# Mutating a minibinder against a Fluviicola protein

The target was the C-type lysozyme inhibitor domain-containing protein from Fluviicola.

Target sequence: MKKNVLALLSILFLFSCGNNDSVFKKNRNMEFNCENDFKVHFKESTTITNSDSTTTISVSVKSKNLNEEYIMQQVRAASGVKYATKDGKFIFWEHQGEFSFGTEDSTYCLCE

Starting binder sequence: ERERLREFAELMLEFQRAGFVSEEDVEQMMQILRNQRQRIEQMARSGASPEQIRQARQRFRRNIPTMLDFLERAAQAA

The two are predicted to dock like this:
């Protein structure tokens, strides 16, 4: 135990030298085949540092009449996780294992 | 403030046990919070201005919501 304490102190000293600029980065991608021949690709990048933290989310939607990439933000929802464009027009929403894409007033498709 | 950080650490561990996030993700987020806390303490001991300390604390507080949002997304994707 006493030699293990000395080794622990040595490890902590090394970590102090190397851990001044800790960074958390995570990228996530999900692809969906949806109703009405919609295809949706969700991309997320999260970066957290000692001085800054950012999340970027894009939702690319392809269908017969639509081929767009939307920059979205996570917004508050009563349940699940909801993403919306800055103007609030387009919504991508996960609720109880189902995803949907559409507008505030109309769901265009459900996705699996 | 110390109790709030402990509660957040317990939440991260709960999410790890549930399989929503990896042990490495939790360790990286915890290390960021520990480093920020240690930096604030060092600034106080070295006589940094109150304005500098307030800004450092504000950056620390901003990281928690971003981590919570990430945890929420990870849980829904699982």
């Amino acid at each position: 135990m006493k030699k293990n304490v000395l080794a622990l102190l040595s490890i902590l000293f090394l970590f102090s030298c190397g851990n001044n600029d800790s960074v958390f980065k995570k990228n996530r991608n999900m692809e969906f085949n949806c109703e009405n021949d919609f295809k949706v690709h969700f991309k997320e990048s999260t970066t957290i540092t000692n001085s800054d933290s950012t999340t970027t989310i894009s939702v690319s939607v392809k269908s017969k009449n639509l081929n767009e990439e939307y920059i979205m933000q996570q917004v508050r929802a009563a349940s699940g996780v909801k993403y919306a464009t800055k103007d609030g027009k387009f919504i991508f929403w996960e609720h109880q294992g189902e995803f949907s894409f559409g507008t505030e007033d109309s769901t265009y498709c459900l996705c699996e | 403030e110390r109790e709030r950080l402990r509660e957040f650490a317990e939440l991260m561990l709960e999410f790890q046990r549930a399989g929503f996030v990896s042990e490495e993700d939790v360790e990286q987020m915890m290390q960021i919070l520990r480093n920020q806390r240690q930096r604030i303490e060092q600034m106080a001991r070295s006589g940094a201005s109150p304005e500098q300390i307030r800004q450092a604390r504000q950056r620390f507080r901003r990281n928690i919501p971003t981590m919570l949002d990430f945890l929420e997304r990870a849980a829904q994707a699982a």

All structures and outcomes here were predicted rather than measured, and real binding may differ.

## Helices 2 and 3 against the target's strands

The first candidate carried M67Y/R73E. Binder M67 had rested on target I48, while binder R73 had formed a salt bridge with target E44, hydrogen-bonded to T46 and Q74, and lain against Y83. With these mutations, the modelled complex seemed far more loosely bound. No reliable pose emerged. Placing a negative charge beside target E44 may have caused repulsion, though M67Y could also have contributed. The starting design remained the parent, the best design so far and the basis for the next candidate.

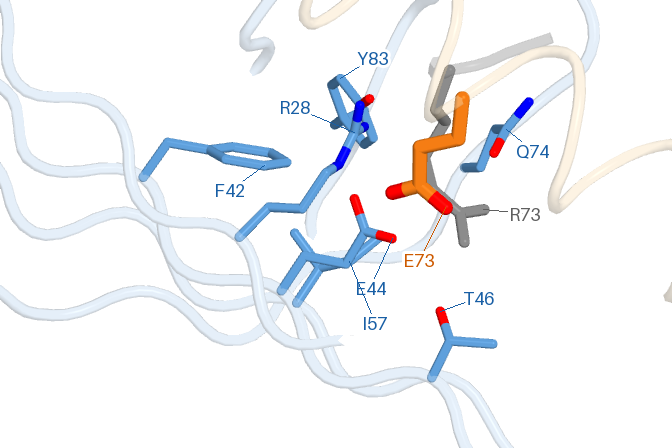
R73E overlaid on the parent's pose, with the old side chain gray, the new one orange and target residues, including E44, T46 and Y83, blue. Throughout, dashed lines are the polar contacts of just the one model drawn; the description keeps to bonds found in a majority of the models.

Next came D25Q/E72H. Binder D25 had touched target F24 and paired with K26, and binder E72 had hydrogen-bonded to target Q74. Predicted engagement of the target waned sharply. The binder could not be placed with confidence, perhaps because two acidic partners for the target were removed at once.

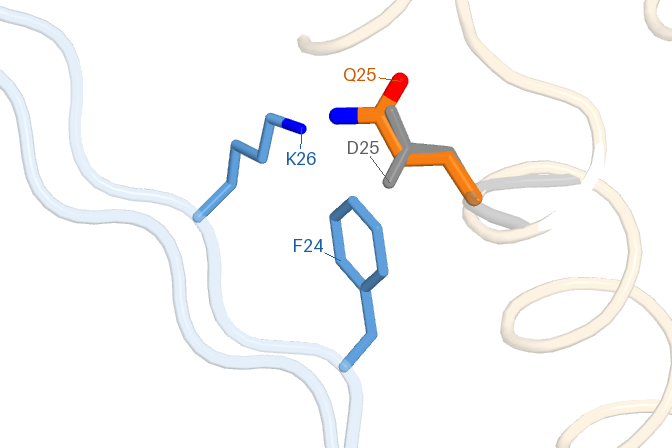
D25Q overlaid on the parent's pose, beside target F24 and K26.

Q36L/E72N changed binder Q36, which had hydrogen-bonded to the backbone of target N50, along with the same partner of target Q74. The variant's predicted affinity decreased. L36 still touched target N50, but N72 only grazed Q74. Either missing hydrogen bond could explain this: leucine's side chain cannot form one, and asparagine has less reach than glutamate.

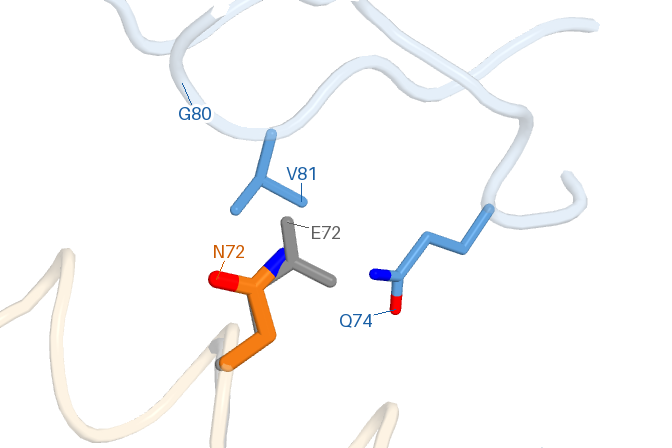
E72N with target Q74, G80 and V81.

In D69L/Q76T, the original aspartate had leaned on target Q74, and the glutamine on target V81 and E94. Introducing the pair greatly lowered the binder's computed affinity. Without a dependable pose, no contacts could explain the drop.

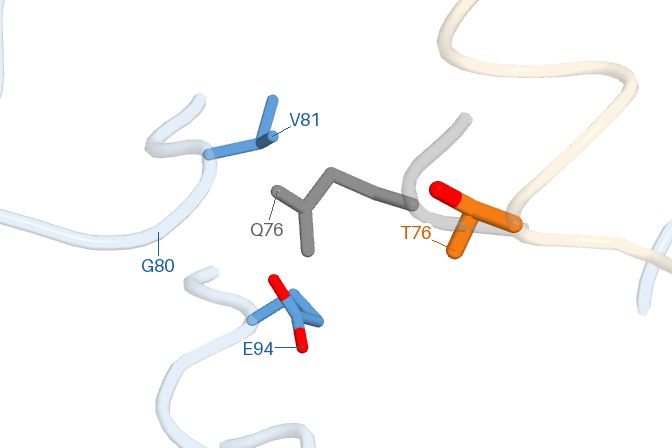
Q76T with target G80, V81 and E94.

A9E/A74E replaced two binder alanines, the first with no stable target contact and the second just brushing target R28. The modelled complex seemed about as tightly bound as before. Neither glutamate found a lasting partner, suggesting that these peripheral sites tolerated charge. The parent was kept.

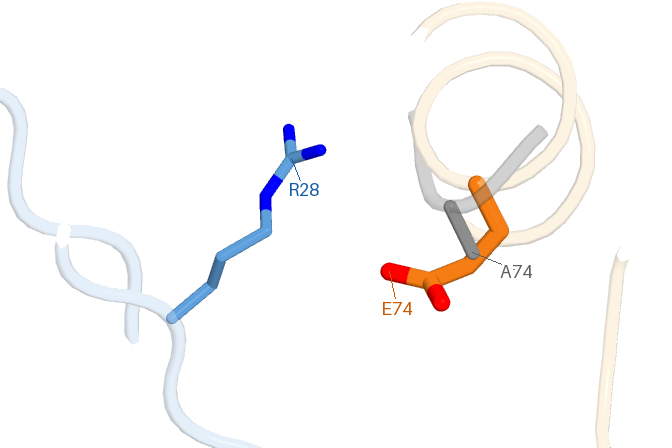
A74E near target R28.

The next candidate was Q38R/F70Y. Binder Q38 had lacked a steady partner, whereas binder F70 had sat against target F24 and K26. Predicted engagement intensified, and this candidate became the parent. Y70 kept both contacts and R38 grazed target S16, while binder D25 stopped packing against target K26. Tyrosine preserves the ring and adds a hydroxyl, which may suit this partly polar patch, but neither mutation was tested alone.

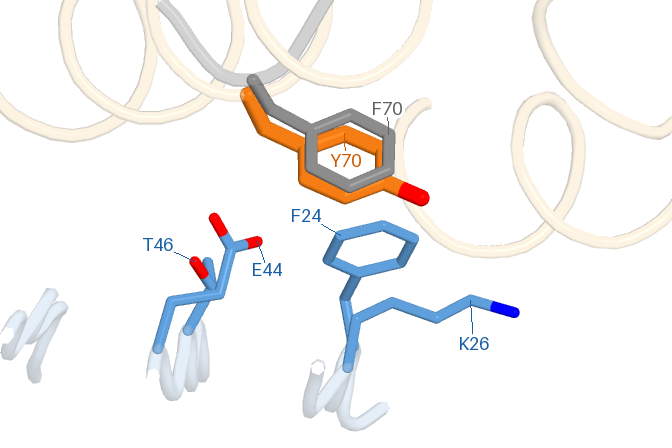
F70Y among target F24, K26, E44 and T46.

## Helices 1 and 2 near the target's N-terminal region

E14M/Q28Y altered binder E14, which had made no lasting contact, and binder Q28, which in this parent had skimmed target S22, V23 and F24. Expected affinity decreased steeply. No trustworthy pose was found, so crowding by the bulky tyrosine is only one possible explanation.

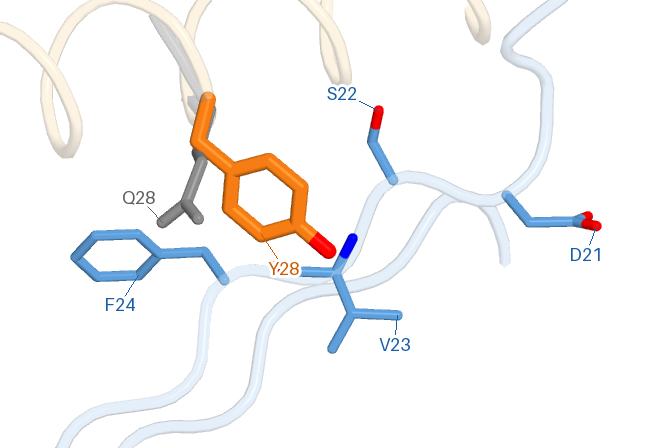
Q28Y overlaid on the parent's pose, near target S22, V23 and F24.

Before E10Q/R34D, binder E10 had touched target V5 and binder R34 had touched target L12. Introducing these mutations kept predicted affinity about level, and the parent stayed. Q10 only brushed target K2 and V5, and D34 had no stable partner, so the original contacts probably contributed little.

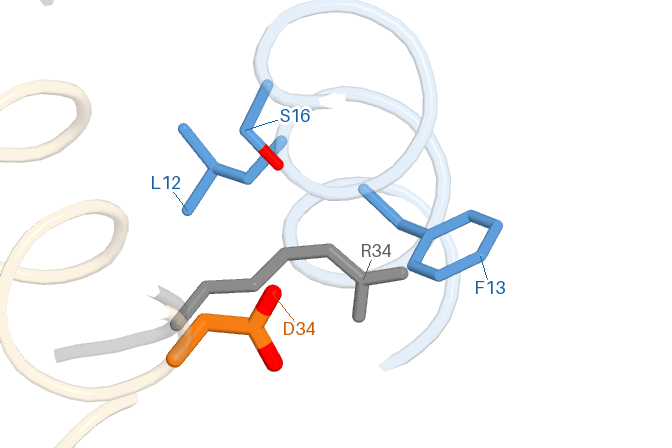
R34D with target L12, F13 and S16.

R6F/R38K exchanged two binder arginines, R6 without a steady contact and R38 lightly touching target S16. The computed complex seemed about as tightly bound, and neither mutation was carried forward. Neither new side chain held on to the target, suggesting that arginine was not essential at binder position 38.

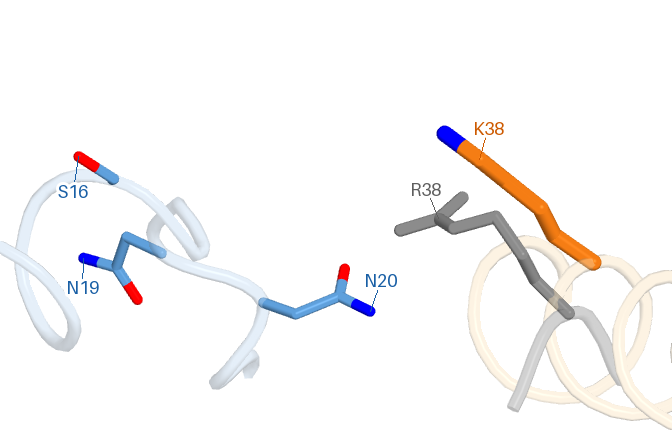
R38K near target S16, N19 and N20.

## Helix 3 and the target loops

R59Y/Q76L changed sites far apart on helix 3, where R59 had rested on target S51 and Q76 on target G80, V81 and E94. Predicted engagement waned. Yet Y59 hydrogen-bonded to the backbone of target T49 and D52, and L76 still met V81 and E94. These contacts did not explain the decline, a reminder that extra hydrogen bonds need not improve a design.

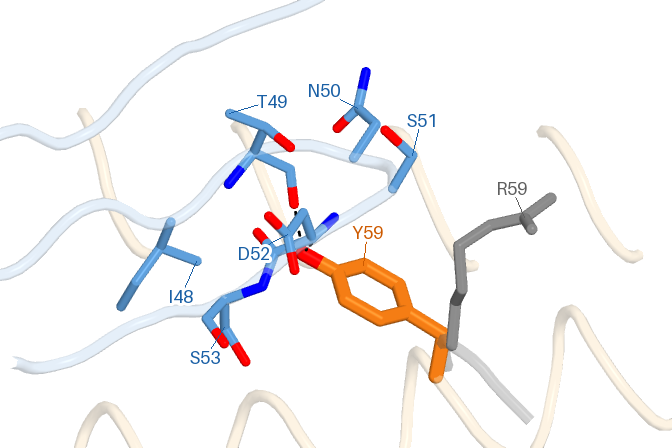
R59Y along the target segment from I48 to S53.

D69N/Q76A revisited the binder aspartate beside target Q74 and the glutamine over target G80, V81 and E94. The variant's predicted affinity increased, making it the new parent. N69 still touched target Q74, A76 retained V81 and E94, and binder Y70 gained a hydrogen bond to target R28. Asparagine removes a charge while keeping aspartate's shape, unlike the earlier leucine, and alanine may fit position 76 more easily than glutamine, threonine or leucine. Either effect could account for the gain.

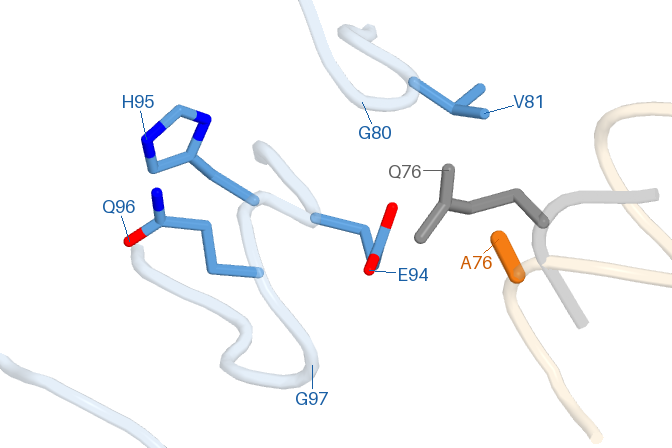
Q76A with target G80, V81 and E94 through G97.

In Q31K/R73S, binder Q31 on helix 2 had lain against target S22, and binder R73 had contacted target E44, T46, Q74 and Y83. Introducing the pair lowered expected affinity. K31 hydrogen-bonded to the backbone of target N20, and S73 to target E44 and Y83, but the E44 salt bridge was gone. So were the links from binder R39 to target D21 and binder Y70 to target R28. Serine probably could not replace arginine's charge and reach, although K31 may have shared responsibility.

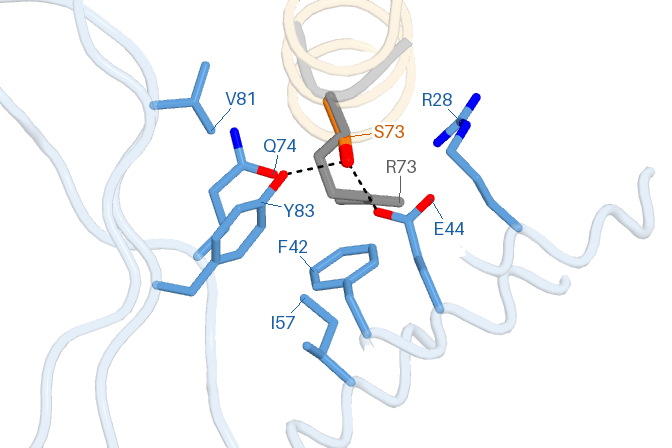
R73S among target R28, E44, Q74 and Y83.

Q31K/N63V combined that lysine with a change at binder N63, which had touched target I48 and hydrogen-bonded to S53 and the T49 backbone. The modelled complex seemed more loosely bound. K31 rested on target S22, and V63 kept I48 but lost both hydrogen bonds, a plausible cost of a nonpolar side chain. Binder Q36 picked up a bond to the target T49 backbone, while binder Y70 again lost target R28.

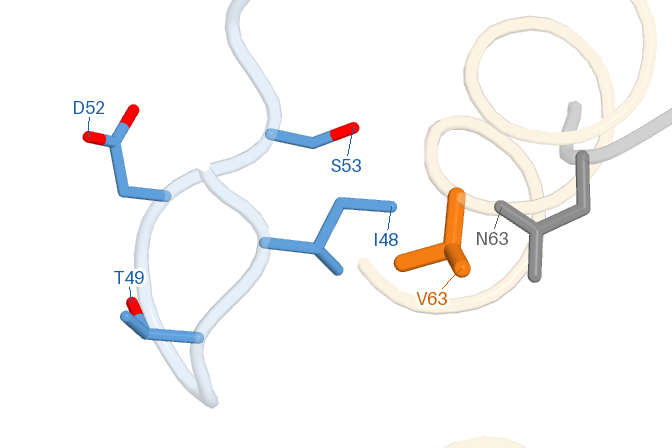
N63V with target I48, T49, D52 and S53.

Q31L/N69T replaced the binder amides lying against target S22 and Q74, respectively. Computed engagement waned. Both contacts survived, but binder R39 and Y70 lost their links to target D21 and R28, and binder R73 sat near the likewise positive target R28. The damage may therefore have been indirect.

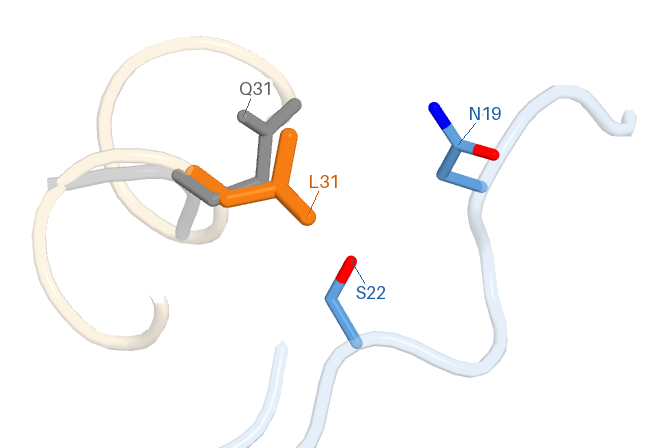
Q31L beside target N19 and S22.

## Surface positions and the rim of the interface

E23A/R34E changed two helix 2 residues that had no steady target contact in this parent. Predicted affinity increased, and the candidate became the parent. Neither new residue engaged the target. Meanwhile binder R39 lost its salt bridge to target D21, binder N63 its packing on target I48, and binder T66 its hydrogen bond to target S53. The contacts left the improvement unexplained.

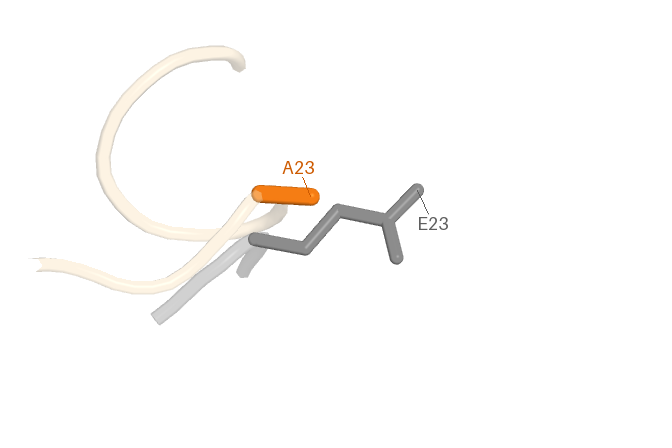
E23A, with no target residue close enough to be drawn.

For N69T/A76L, binder N69 had touched target Q74, and binder A76 had nestled against target V81 and E94. Introducing these mutations sharply lowered modelled affinity, leaving no convincing pose. Both substitutions had appeared in earlier unfavorable pairs, hinting that branching at 69, leucine's bulk at 76, or both fitted poorly.

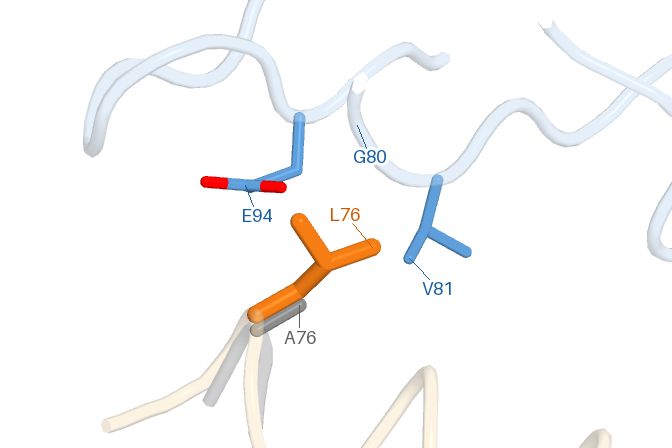
A76L overlaid on the parent's pose, beside target G80, V81 and E94.

Q36Y/A74W placed aromatic rings where binder Q36 had hydrogen-bonded to the target N50 backbone and binder A74 had grazed target R28. The predicted complex seemed much more loosely bound. Its geometry was uncertain, so a lost hydrogen bond and crowding by tryptophan remain conjectures.

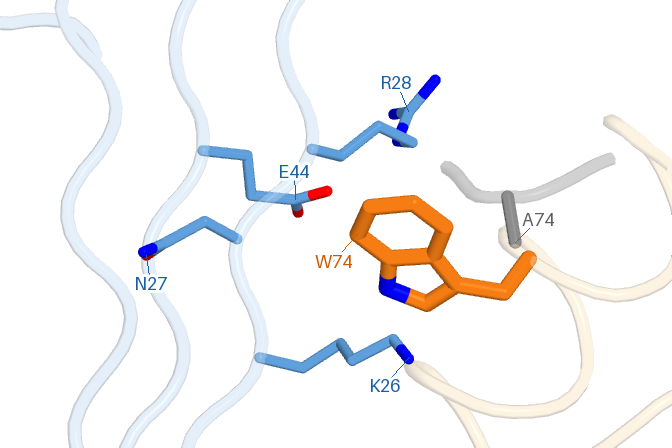
A74W with target K26, N27, R28 and E44.

## The interface as a whole

The best design was the E23A/R34E candidate, which also inherited Q38R/F70Y and D69N/Q76A. It was predicted to bind far better than the start, with a confidently modelled interface.

Its sequence: ERERLREFAELMLEFQRAGFVSAEDVEQMMQILENQRRRIEQMARSGASPEQIRQARQRFRRNIPTMLNYLERAAAAA

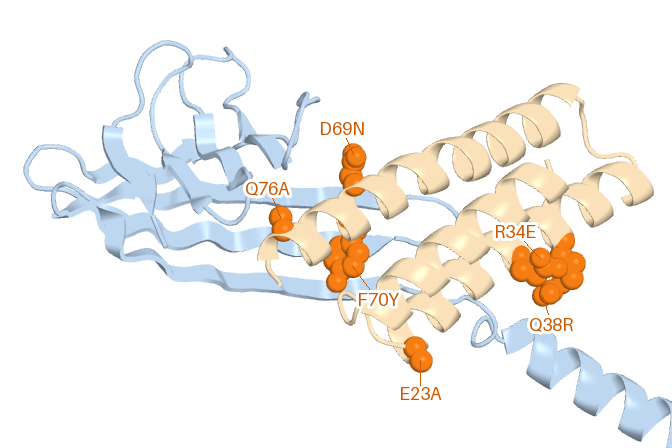
The whole final complex, with the target pale blue, the binder pale orange and side chains that differ from the start as orange spheres.

The predictions favor a hydrophobic center, with binder M29 and I32 on target F24, and binder I32, T66 and M67 on target I48. Beside it they favor an aromatic residue at binder position 70, where tyrosine can also hydrogen-bond to target R28.

Around that center, they favor matched charges and hydrogen bonds: a long, positive R73 for target E44, an acidic D25 for target K26, E72 for target Q74, and the amides Q36 and N63 for the backbone of target N50 and T49. A neutral N69 together with a small A76 suited the patch around target Q74, V81 and E94.

They argue against removing those salt bridges and hydrogen bonds, and against large aromatics at binder positions 28, 36, 59, 67 or 74, leucine or threonine at 69 or 76, and lysine or leucine at 31. Because every candidate carried two mutations, each single-position preference remains an inference.